# Editing a nanobody against a Paludibacterium PAAR motif-containing protein

The target is a PAAR motif-containing protein from Paludibacterium.

Target sequence, possibly a single domain of the protein: MTTAQPYYLATIGSRTRRGGTVVTASSGMELIARVGDKVRYPDGSETEIVSGAGSLLLIAGRPAAIVGSELANGDRIVTTTQTSCAVMPEGKRAVGFLDPAYLGH

Starting nanobody, numbered sequentially rather than by an antibody scheme: QVKLEESGGGLVQAGGSLRLSCAASGSTSSIRSLGWFRQAPGKEREFVADINWDDGSTYYADSVKGRFTIYRDNYKNTVYLQMNSLKPEDTAVYYCNAETKEFVEEYWGQGTQVTVSS

Backbone model:
């Protein structure tokens, strides 16, 4: 019983399921994170965002991070600090959506 | 849709142990991971531990490493949180949480109270 939902872009300040916080974003972009940006945990360790919007939105050649993006350690982004910008994956043409193997091509 | 039913909470003295259970029902084949969060009065809900549904890998918050163990009973679609060496700081409502493989949806249980007296 899942209805279609928007997936909001993740930002600096986005939180993860295991208690991390997104701490980097695109150079020249305000707060929007991308695949490759970093998450920091309270113990000082870091990981990186490995999946995002796929071909639906690239920012300087890297997929935008979204609520639902996976991290290299198996964690996942669960919140964002904004509700204005989202992607909607429609149909089976959402190339690379939430796919860690998608590199922007 | 996934339904989660927690049990096992209660009152225990410091140094004691409790085991929480979370039984999943409904579309359980859609689960990516199942885990536990807790919320003490006046604090934000915080991650405690989770287990990956497919490969069984586990992850723990620093505050509970070495004291809590999460594990799964494959026959009952149930995840357990064994809590040992409990401290008053562990007092909270403990919530079971499931996330799904597609569309990254979350489901929450109703919560079970754990109170650790000193």
């Amino acid at each position: 019983m899942t209805t279609a939902q928007p997936y909001y872009l993740a930002t600096i300040g986005s939180r993860t399921r295991r208690g991390g916080t997104v701490v980097t974003a695109s150079s020249g972009m305000e707060l929007i994170a991308r695949v490759g940006d970093k998450v920091r945990y309270p113990d000082g360790s870091e990981t990186e965002i490995v999946s995002g919007a796929g071909s639906l939105l690239l920012i300087a050649g890297r997929p935008a991070a979204i609520v639902g993006s996976e991290l290299a350690n198996g964690d996942r982004i669960v919140t964002t600090t904004q509700t204005s910008c989202a992607v909607m994956p429609e149909g089976k043409r959402a190339v690379g959506f939430l796919d860690p193997a998608y590199l922007g091509h | 849709q996934v339904k989660l039913e927690e049990s096992g909470g209660g009152l225990v003295q410091a140094g004691g142990s409790l085991r929480l259970s979370c039984a999943a029902s409904g579309s359980t084949s859609s689960i990516r991971s199942l885990g536990w969060f807790r919320q003490a009065p006046g604090k934000e809900r915080e991650f405690v531990a989770d287990i990956n549904w497919d490969d069984g890998s586990t992850y723990y918050a620093d505050s509970v490493k070495g004291r809590f163990t999460i594990y799964r009973d494959n026959y009952k679609n149930t995840v357990y949180l064994q809590m040992n060496s409990l401290k008053p700081e562990d007092t909270a409502v403990y919530y079971c949480n499931a996330e799904t493989k597609e569309f990254v949806e979350e489901y929450w249980g109703q919560g079970t109270q754990v109170t650790v007296s000193s």

All structures and binding outcomes here are computed predictions, and none has been checked by experiment.

## Round 1: S33V

S33V is predicted to neither help nor hurt binding. Binder Ser33, in CDR1, only grazes target Arg17, and valine does the same, so exchanging the hydroxyl for a nonpolar branch seems to cost little here. Neighbouring binder Arg32 picks up a hydrogen bond to the backbone of target Gly74, without evident benefit. The starting design remains the template, the best design so far and the one that receives the next edit.

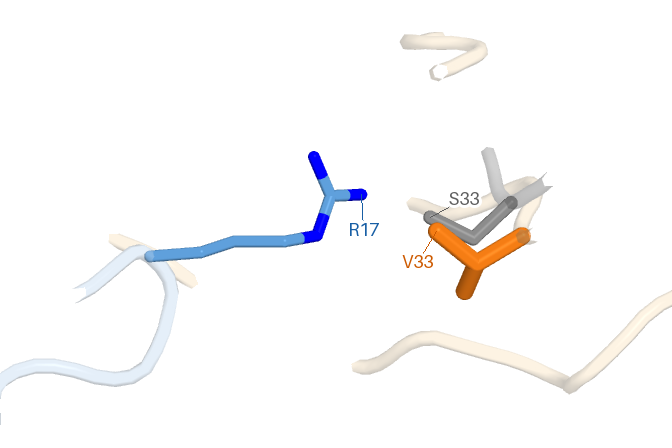
S33V beside target Arg17, with the old side chain in gray, the new one in orange and the target residue in blue. Only one of the repeated predictions is pictured each time, with dashes for its possible hydrogen bonds; some don't hold up in repeat predictions, and the text doesn't count them.

## Round 2: D50L

D50L is expected to bind far more loosely than the template. Asp50, in the binder's CDR2, forms salt bridges with Arg17 and Arg18, neighbours in a target loop. Leucine offers those positive groups neither a countercharge nor a hydrogen-bond acceptor, which may be why the variant cannot be placed reliably on the target. Asp50 stays.

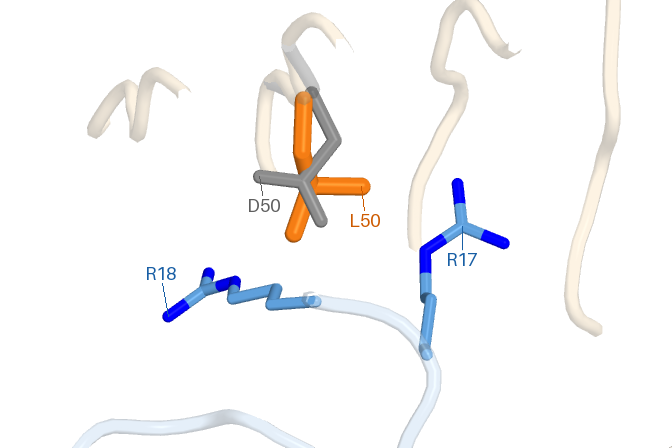
D50L with target Arg17 and Arg18, the variant superimposed on the earlier design's pose.

## Round 3: E105K

The E105K variant is modelled to engage the target about as strongly as the template does. Neither glutamate nor lysine at this CDR3 position makes a lasting contact with the target, which probably explains why even a charge reversal passes unnoticed. The edit is dropped.

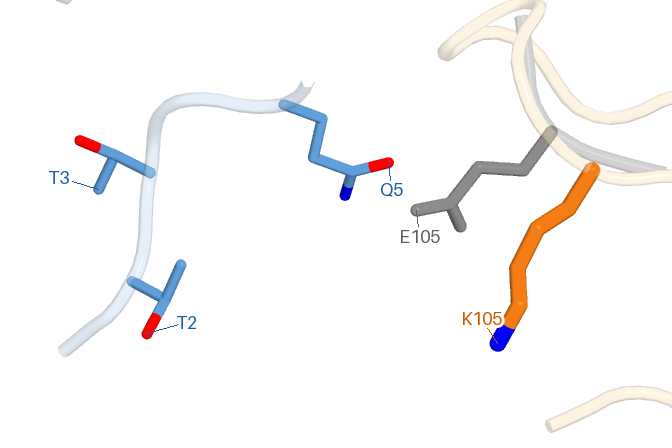
E105K, shown with target Thr2, Thr3 and Gln5.

## Round 4: N97E

For N97E, the predicted effect on binding is favorable. Binder Asn97, at the base of CDR3, hydrogen-bonds to target Arg17, and the longer, negatively charged glutamate turns that into a salt bridge. The binder's CDR1 also gains hydrogen bonds, from Ser33 to target Arg17 and from Arg32 to the backbone of target Gly74. Better compensation of the arginine's charge is the likely source of the gain. N97E enters the template.

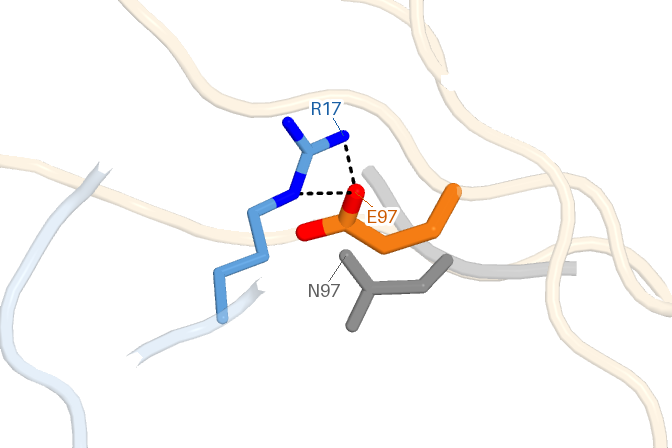
N97E and target Arg17.

## Round 5: E99D

E99D helps predicted binding. In the template, CDR3 residue Glu99 lies against target Arg17 and forms salt bridges with it and with Arg76, on a target strand. Aspartate, a methylene shorter, keeps only the bridge to Arg76, and binder Arg32 now sits near the like charge of target Arg17.

These contacts do not explain the improvement, although a shorter side chain may give up less freedom on binding. E99D is carried forward alongside N97E.

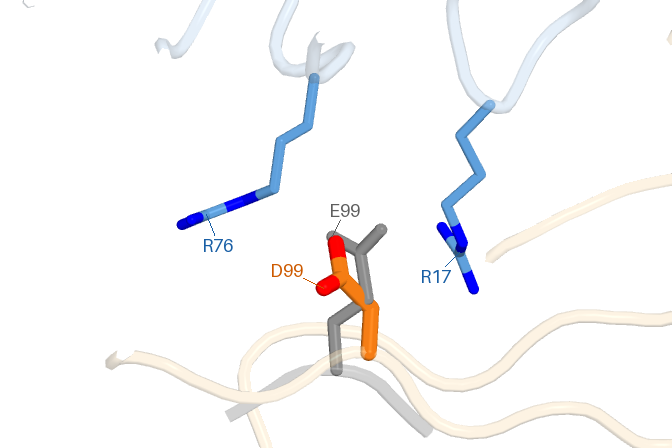
E99D with target Arg17 and Arg76.

## Round 6: F103P

F103P is probably indistinguishable from the template in computed binding. Phe103, in the binder's CDR3, just brushes target Tyr7, while proline makes glancing contact with target Gln5 and Tyr7. Binder Val104 gains a backbone hydrogen bond to that tyrosine. The aromatic ring appears to contribute little, but replacing it brings no advantage, so Phe103 remains.

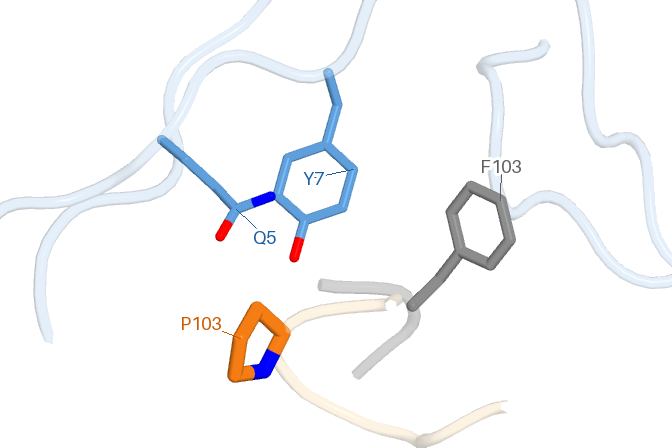
F103P with target Gln5 and Tyr7, the old binder superimposed on the new pose.

## Round 7: S33T

The S33T variant is predicted to hold the target about as well as the template does. The serine's hydrogen bond to target Arg17 gives way to a packing contact from threonine. Binder Phe37 and Asp50 also settle against that arginine, and binder Phe103 against target Tyr7. The added packing may offset the lost bond, and the template keeps Ser33.

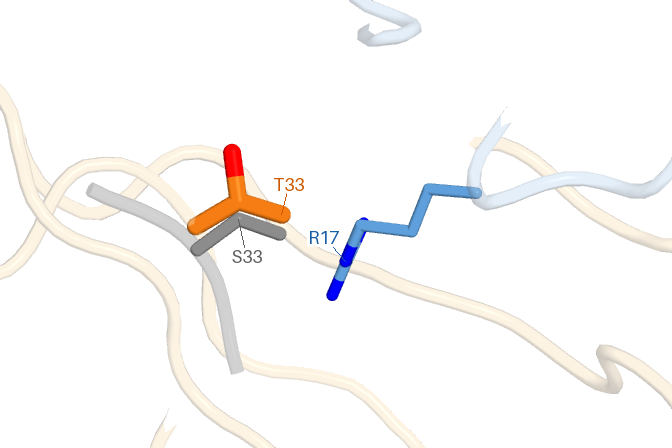
S33T next to target Arg17.

## Round 8: R32W

For R32W, the binding prediction is strongly unfavorable. Arg32, in the binder's CDR1, looks awkward so close to the positive charges of target Arg17 and Arg76, yet it rests against Arg76 and hydrogen-bonds to the backbone of target Gly74. Tryptophan keeps none of this and only skims target Glu70. The reach and hydrogen bonding of arginine apparently outweigh any repulsion, and a rigid indole seems unable to stand in for them. Arg32 is retained.

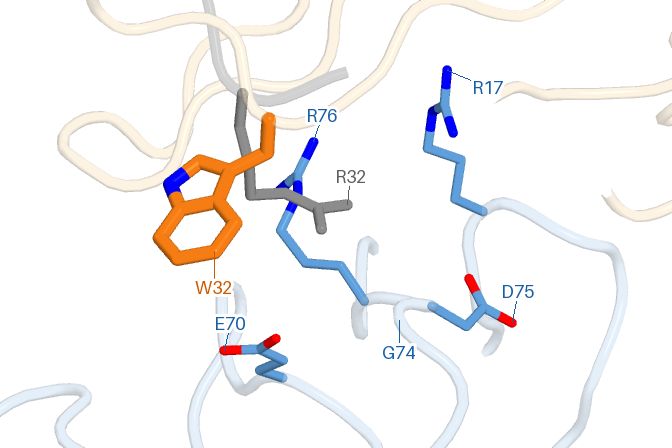
R32W with target Arg17, Glu70, Gly74, Asp75 and Arg76.

## Round 9: F103L

F103L neither improves nor weakens modelled binding. Where binder Phe103 has only slight contact with target Tyr7, Leu103 makes a backbone hydrogen bond to it. Such a bond needs no particular side chain, and the result again suggests a permissive position. The template is unchanged.

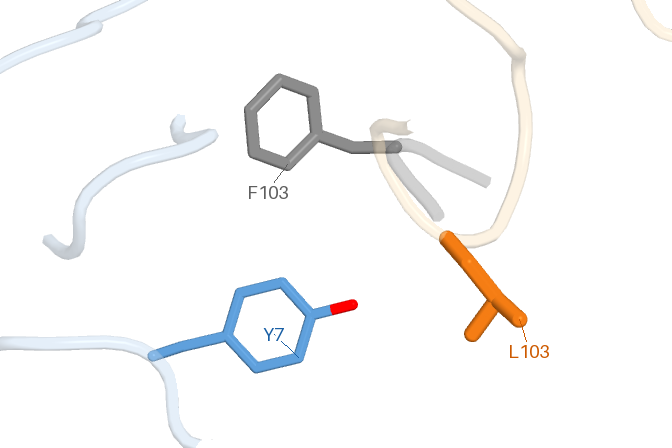
F103L with target Tyr7, the old binder overlaid on the new pose.

## Round 10: Y59W

Y59W is expected to bind much like the template. Binder Tyr59, in CDR2, lies against target Arg18, and aromatic rings generally make good partners for arginine. Tryptophan preserves that contact and extends to target Asn73, but the extra surface seems to add little. Tyr59 stays.

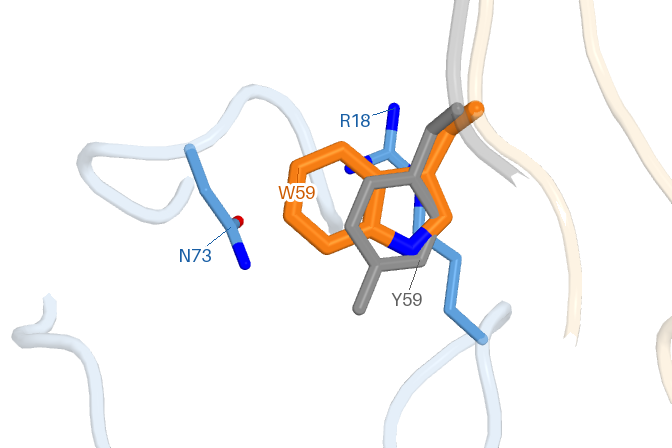
Y59W with target Arg18 and Asn73.

## Round 11: D50A

The D50A variant is predicted to engage the target far less strongly than the template does. Alanine removes the carboxylate that pairs with target Arg17 and Arg18, and once more no dependable bound arrangement emerges. Since a small side chain fails as the bulkier leucine does, loss of the charged group is a better explanation than crowding. The edit is rejected.

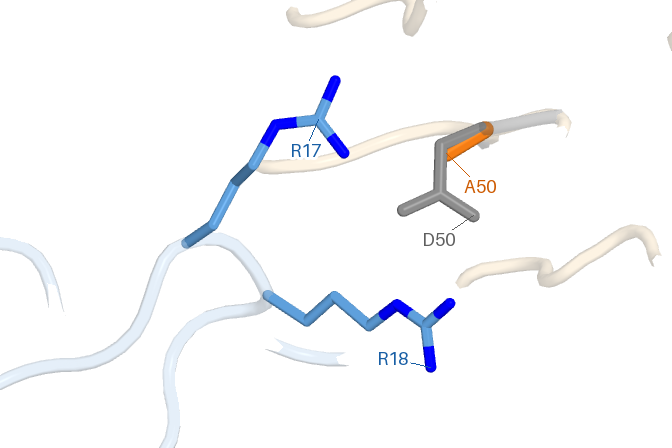
D50A with target Arg17 and Arg18, the variant overlaid on the earlier design's pose.

## Round 12: F103V

For F103V, the computed effect on binding is neutral. Valine brushes target Gln5 and Tyr7, whereas phenylalanine brushes Tyr7 alone. With proline, leucine and valine all tolerated, the shape of the nonpolar side chain at binder position 103 seems to matter little. The template keeps Phe103.

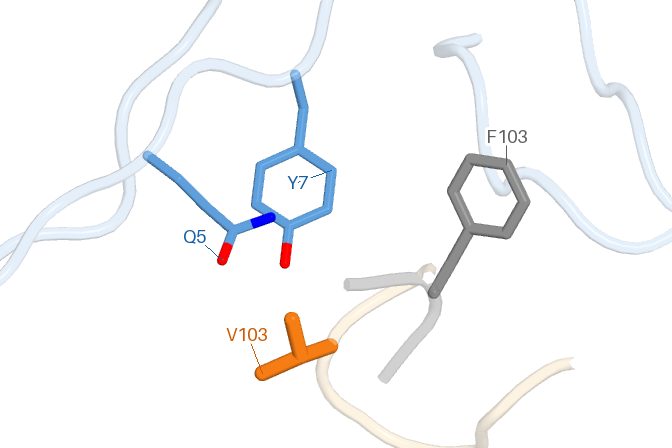
F103V with target Gln5 and Tyr7, the old binder placed on the new pose.

## Round 13: G35A

G35A improves predicted binding. This CDR1 position makes only marginal contact with target Arg17 before and after, and the changes appear elsewhere. Binder Ser33 adds a backbone hydrogen bond to that arginine, the binder's framework residue Phe37 closes against it, and binder Phe103 gains a backbone hydrogen bond to target Tyr7.

The methyl group may act indirectly, by restricting the backbone or filling a small gap. G35A joins N97E and E99D in the template.

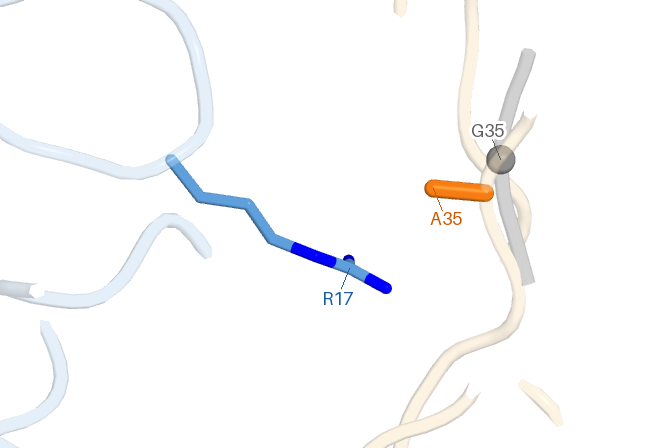
G35A near target Arg17.

## Round 14: V104L

V104L is probably looser than the template, according to the prediction. Val104, in the binder's CDR3, sits against target strand residues Gly68 and Arg76, and leucine meets the same partners. The contacts therefore leave the loss unexplained, though the compact, beta-branched valine may fit this surface or support the loop better. Val104 is kept.

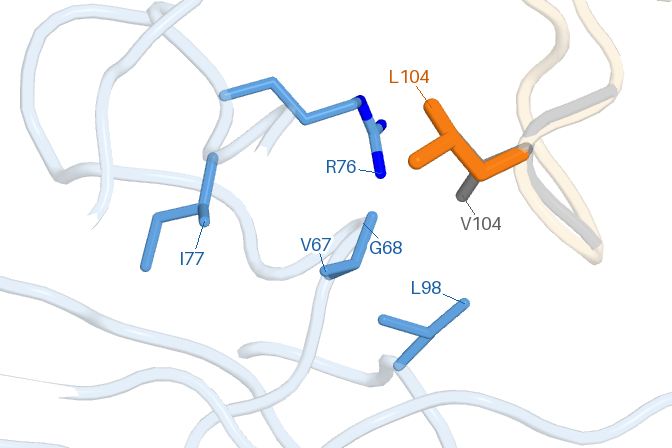
V104L with target Val67, Gly68, Arg76, Ile77 and Leu98.

## Round 15: L34I

The L34I variant is computed to bind about as strongly as the template. Both isomers have only a light touch on target Arg17 from this CDR1 position. In nanobodies this side chain usually points into the core, so a conservative swap could well leave the binding surface alone. Leu34 remains.

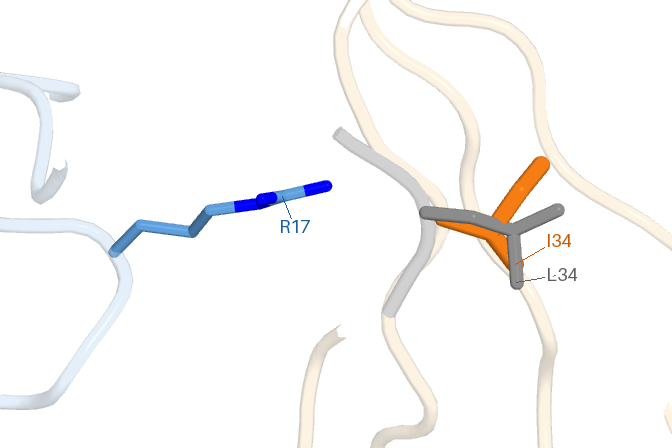
L34I and target Arg17.

## Round 16: S33T

For S33T, now made in the template carrying Ala35, the predicted effect on binding is unfavorable. Binder Ser33 holds target Arg17 through both backbone and side-chain hydrogen bonds, and threonine loses the backbone bond. Binder Phe37 also loses its packing against the arginine. A new backbone hydrogen bond from binder Thr100 to target Arg76, and contact between binder Val104 and target Tyr7, do not make up the difference.

The same edit is neutral in round 7, and the two templates differ only by G35A. Alanine plausibly creates a closer fit around target Arg17 that threonine's extra methyl disturbs. Ser33 stays.

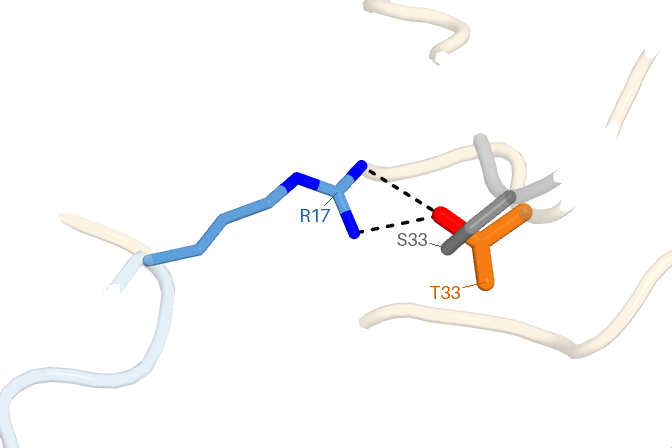
S33T, shown with target Arg17.

## Round 17: S33D

S33D hurts predicted binding badly. Aspartate does form a salt bridge with target Arg17, but this replaces the serine's hydrogen bonds, and binder Phe37 again loses its packing on the arginine. With Asp50, Glu97 and Asp99 of the binder already nearby, another carboxylate may cost more in repulsion and desolvation than it recovers. The edit is discarded.

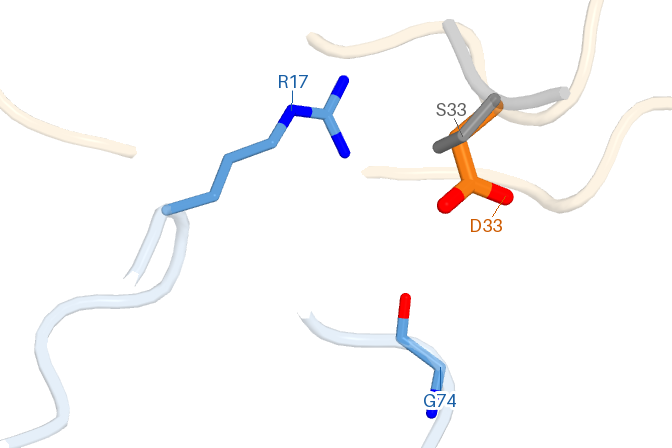
S33D with target Arg17 and Gly74.

## The final design: G35A, N97E and E99D

The best design carries G35A, N97E and E99D. It is predicted to bind far better than the starting nanobody, and its interface is modelled with confidence.

Final sequence: QVKLEESGGGLVQAGGSLRLSCAASGSTSSIRSLAWFRQAPGKEREFVADINWDDGSTYYADSVKGRFTIYRDNYKNTVYLQMNSLKPEDTAVYYCEADTKEFVEEYWGQGTQVTVSS

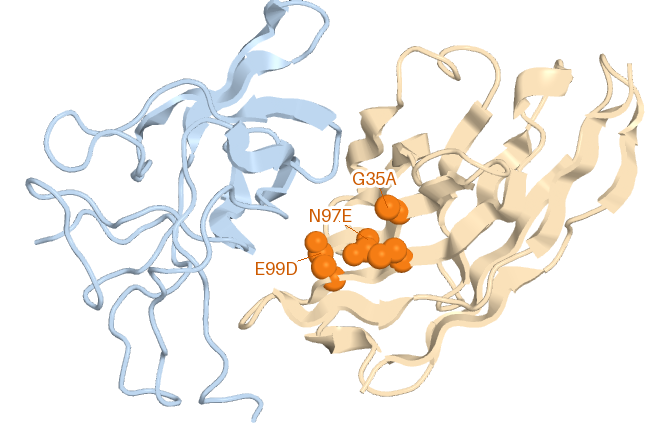
The final complex, with the target in pale blue, the binder in pale orange and the side chains that differ from the start as orange spheres.

## What this target wants from a binder

The predictions favor well-placed acidic side chains facing target Arg17, Arg18 and Arg76. In the final model, binder Asp50 pairs with Arg17 and Arg18, binder Glu97 and Asp99 each reach Arg17 and Arg76, and binder Glu106 pairs with Arg76. Glutamate is preferred to asparagine at binder position 97, and the shorter aspartate to glutamate at 99.

Around those charges, the predictions favor a close fit. The binder does best with alanine at 35, a hydrogen-bonding serine at 33 and a compact valine at 104. Arginine is favored at 32, where it reaches the backbone of target Gly74 and, in the final model, forms a salt bridge with target Glu70. The binder's aromatic rings flank the target's arginines, Phe37 on Arg17 and Phe47 and Tyr59 on Arg18, though no edit tests their removal.

The changes to avoid are nonpolar replacements for binder Asp50, tryptophan at 32, leucine at 104 and, with Ala35 present, threonine or aspartate at 33. The edits tried at 34, 59, 103 and 105 make little predicted difference. Charge alone is a poor guide here, since adding a salt bridge or removing a like charge can weaken predicted binding when hydrogen bonds and packing are lost along the way.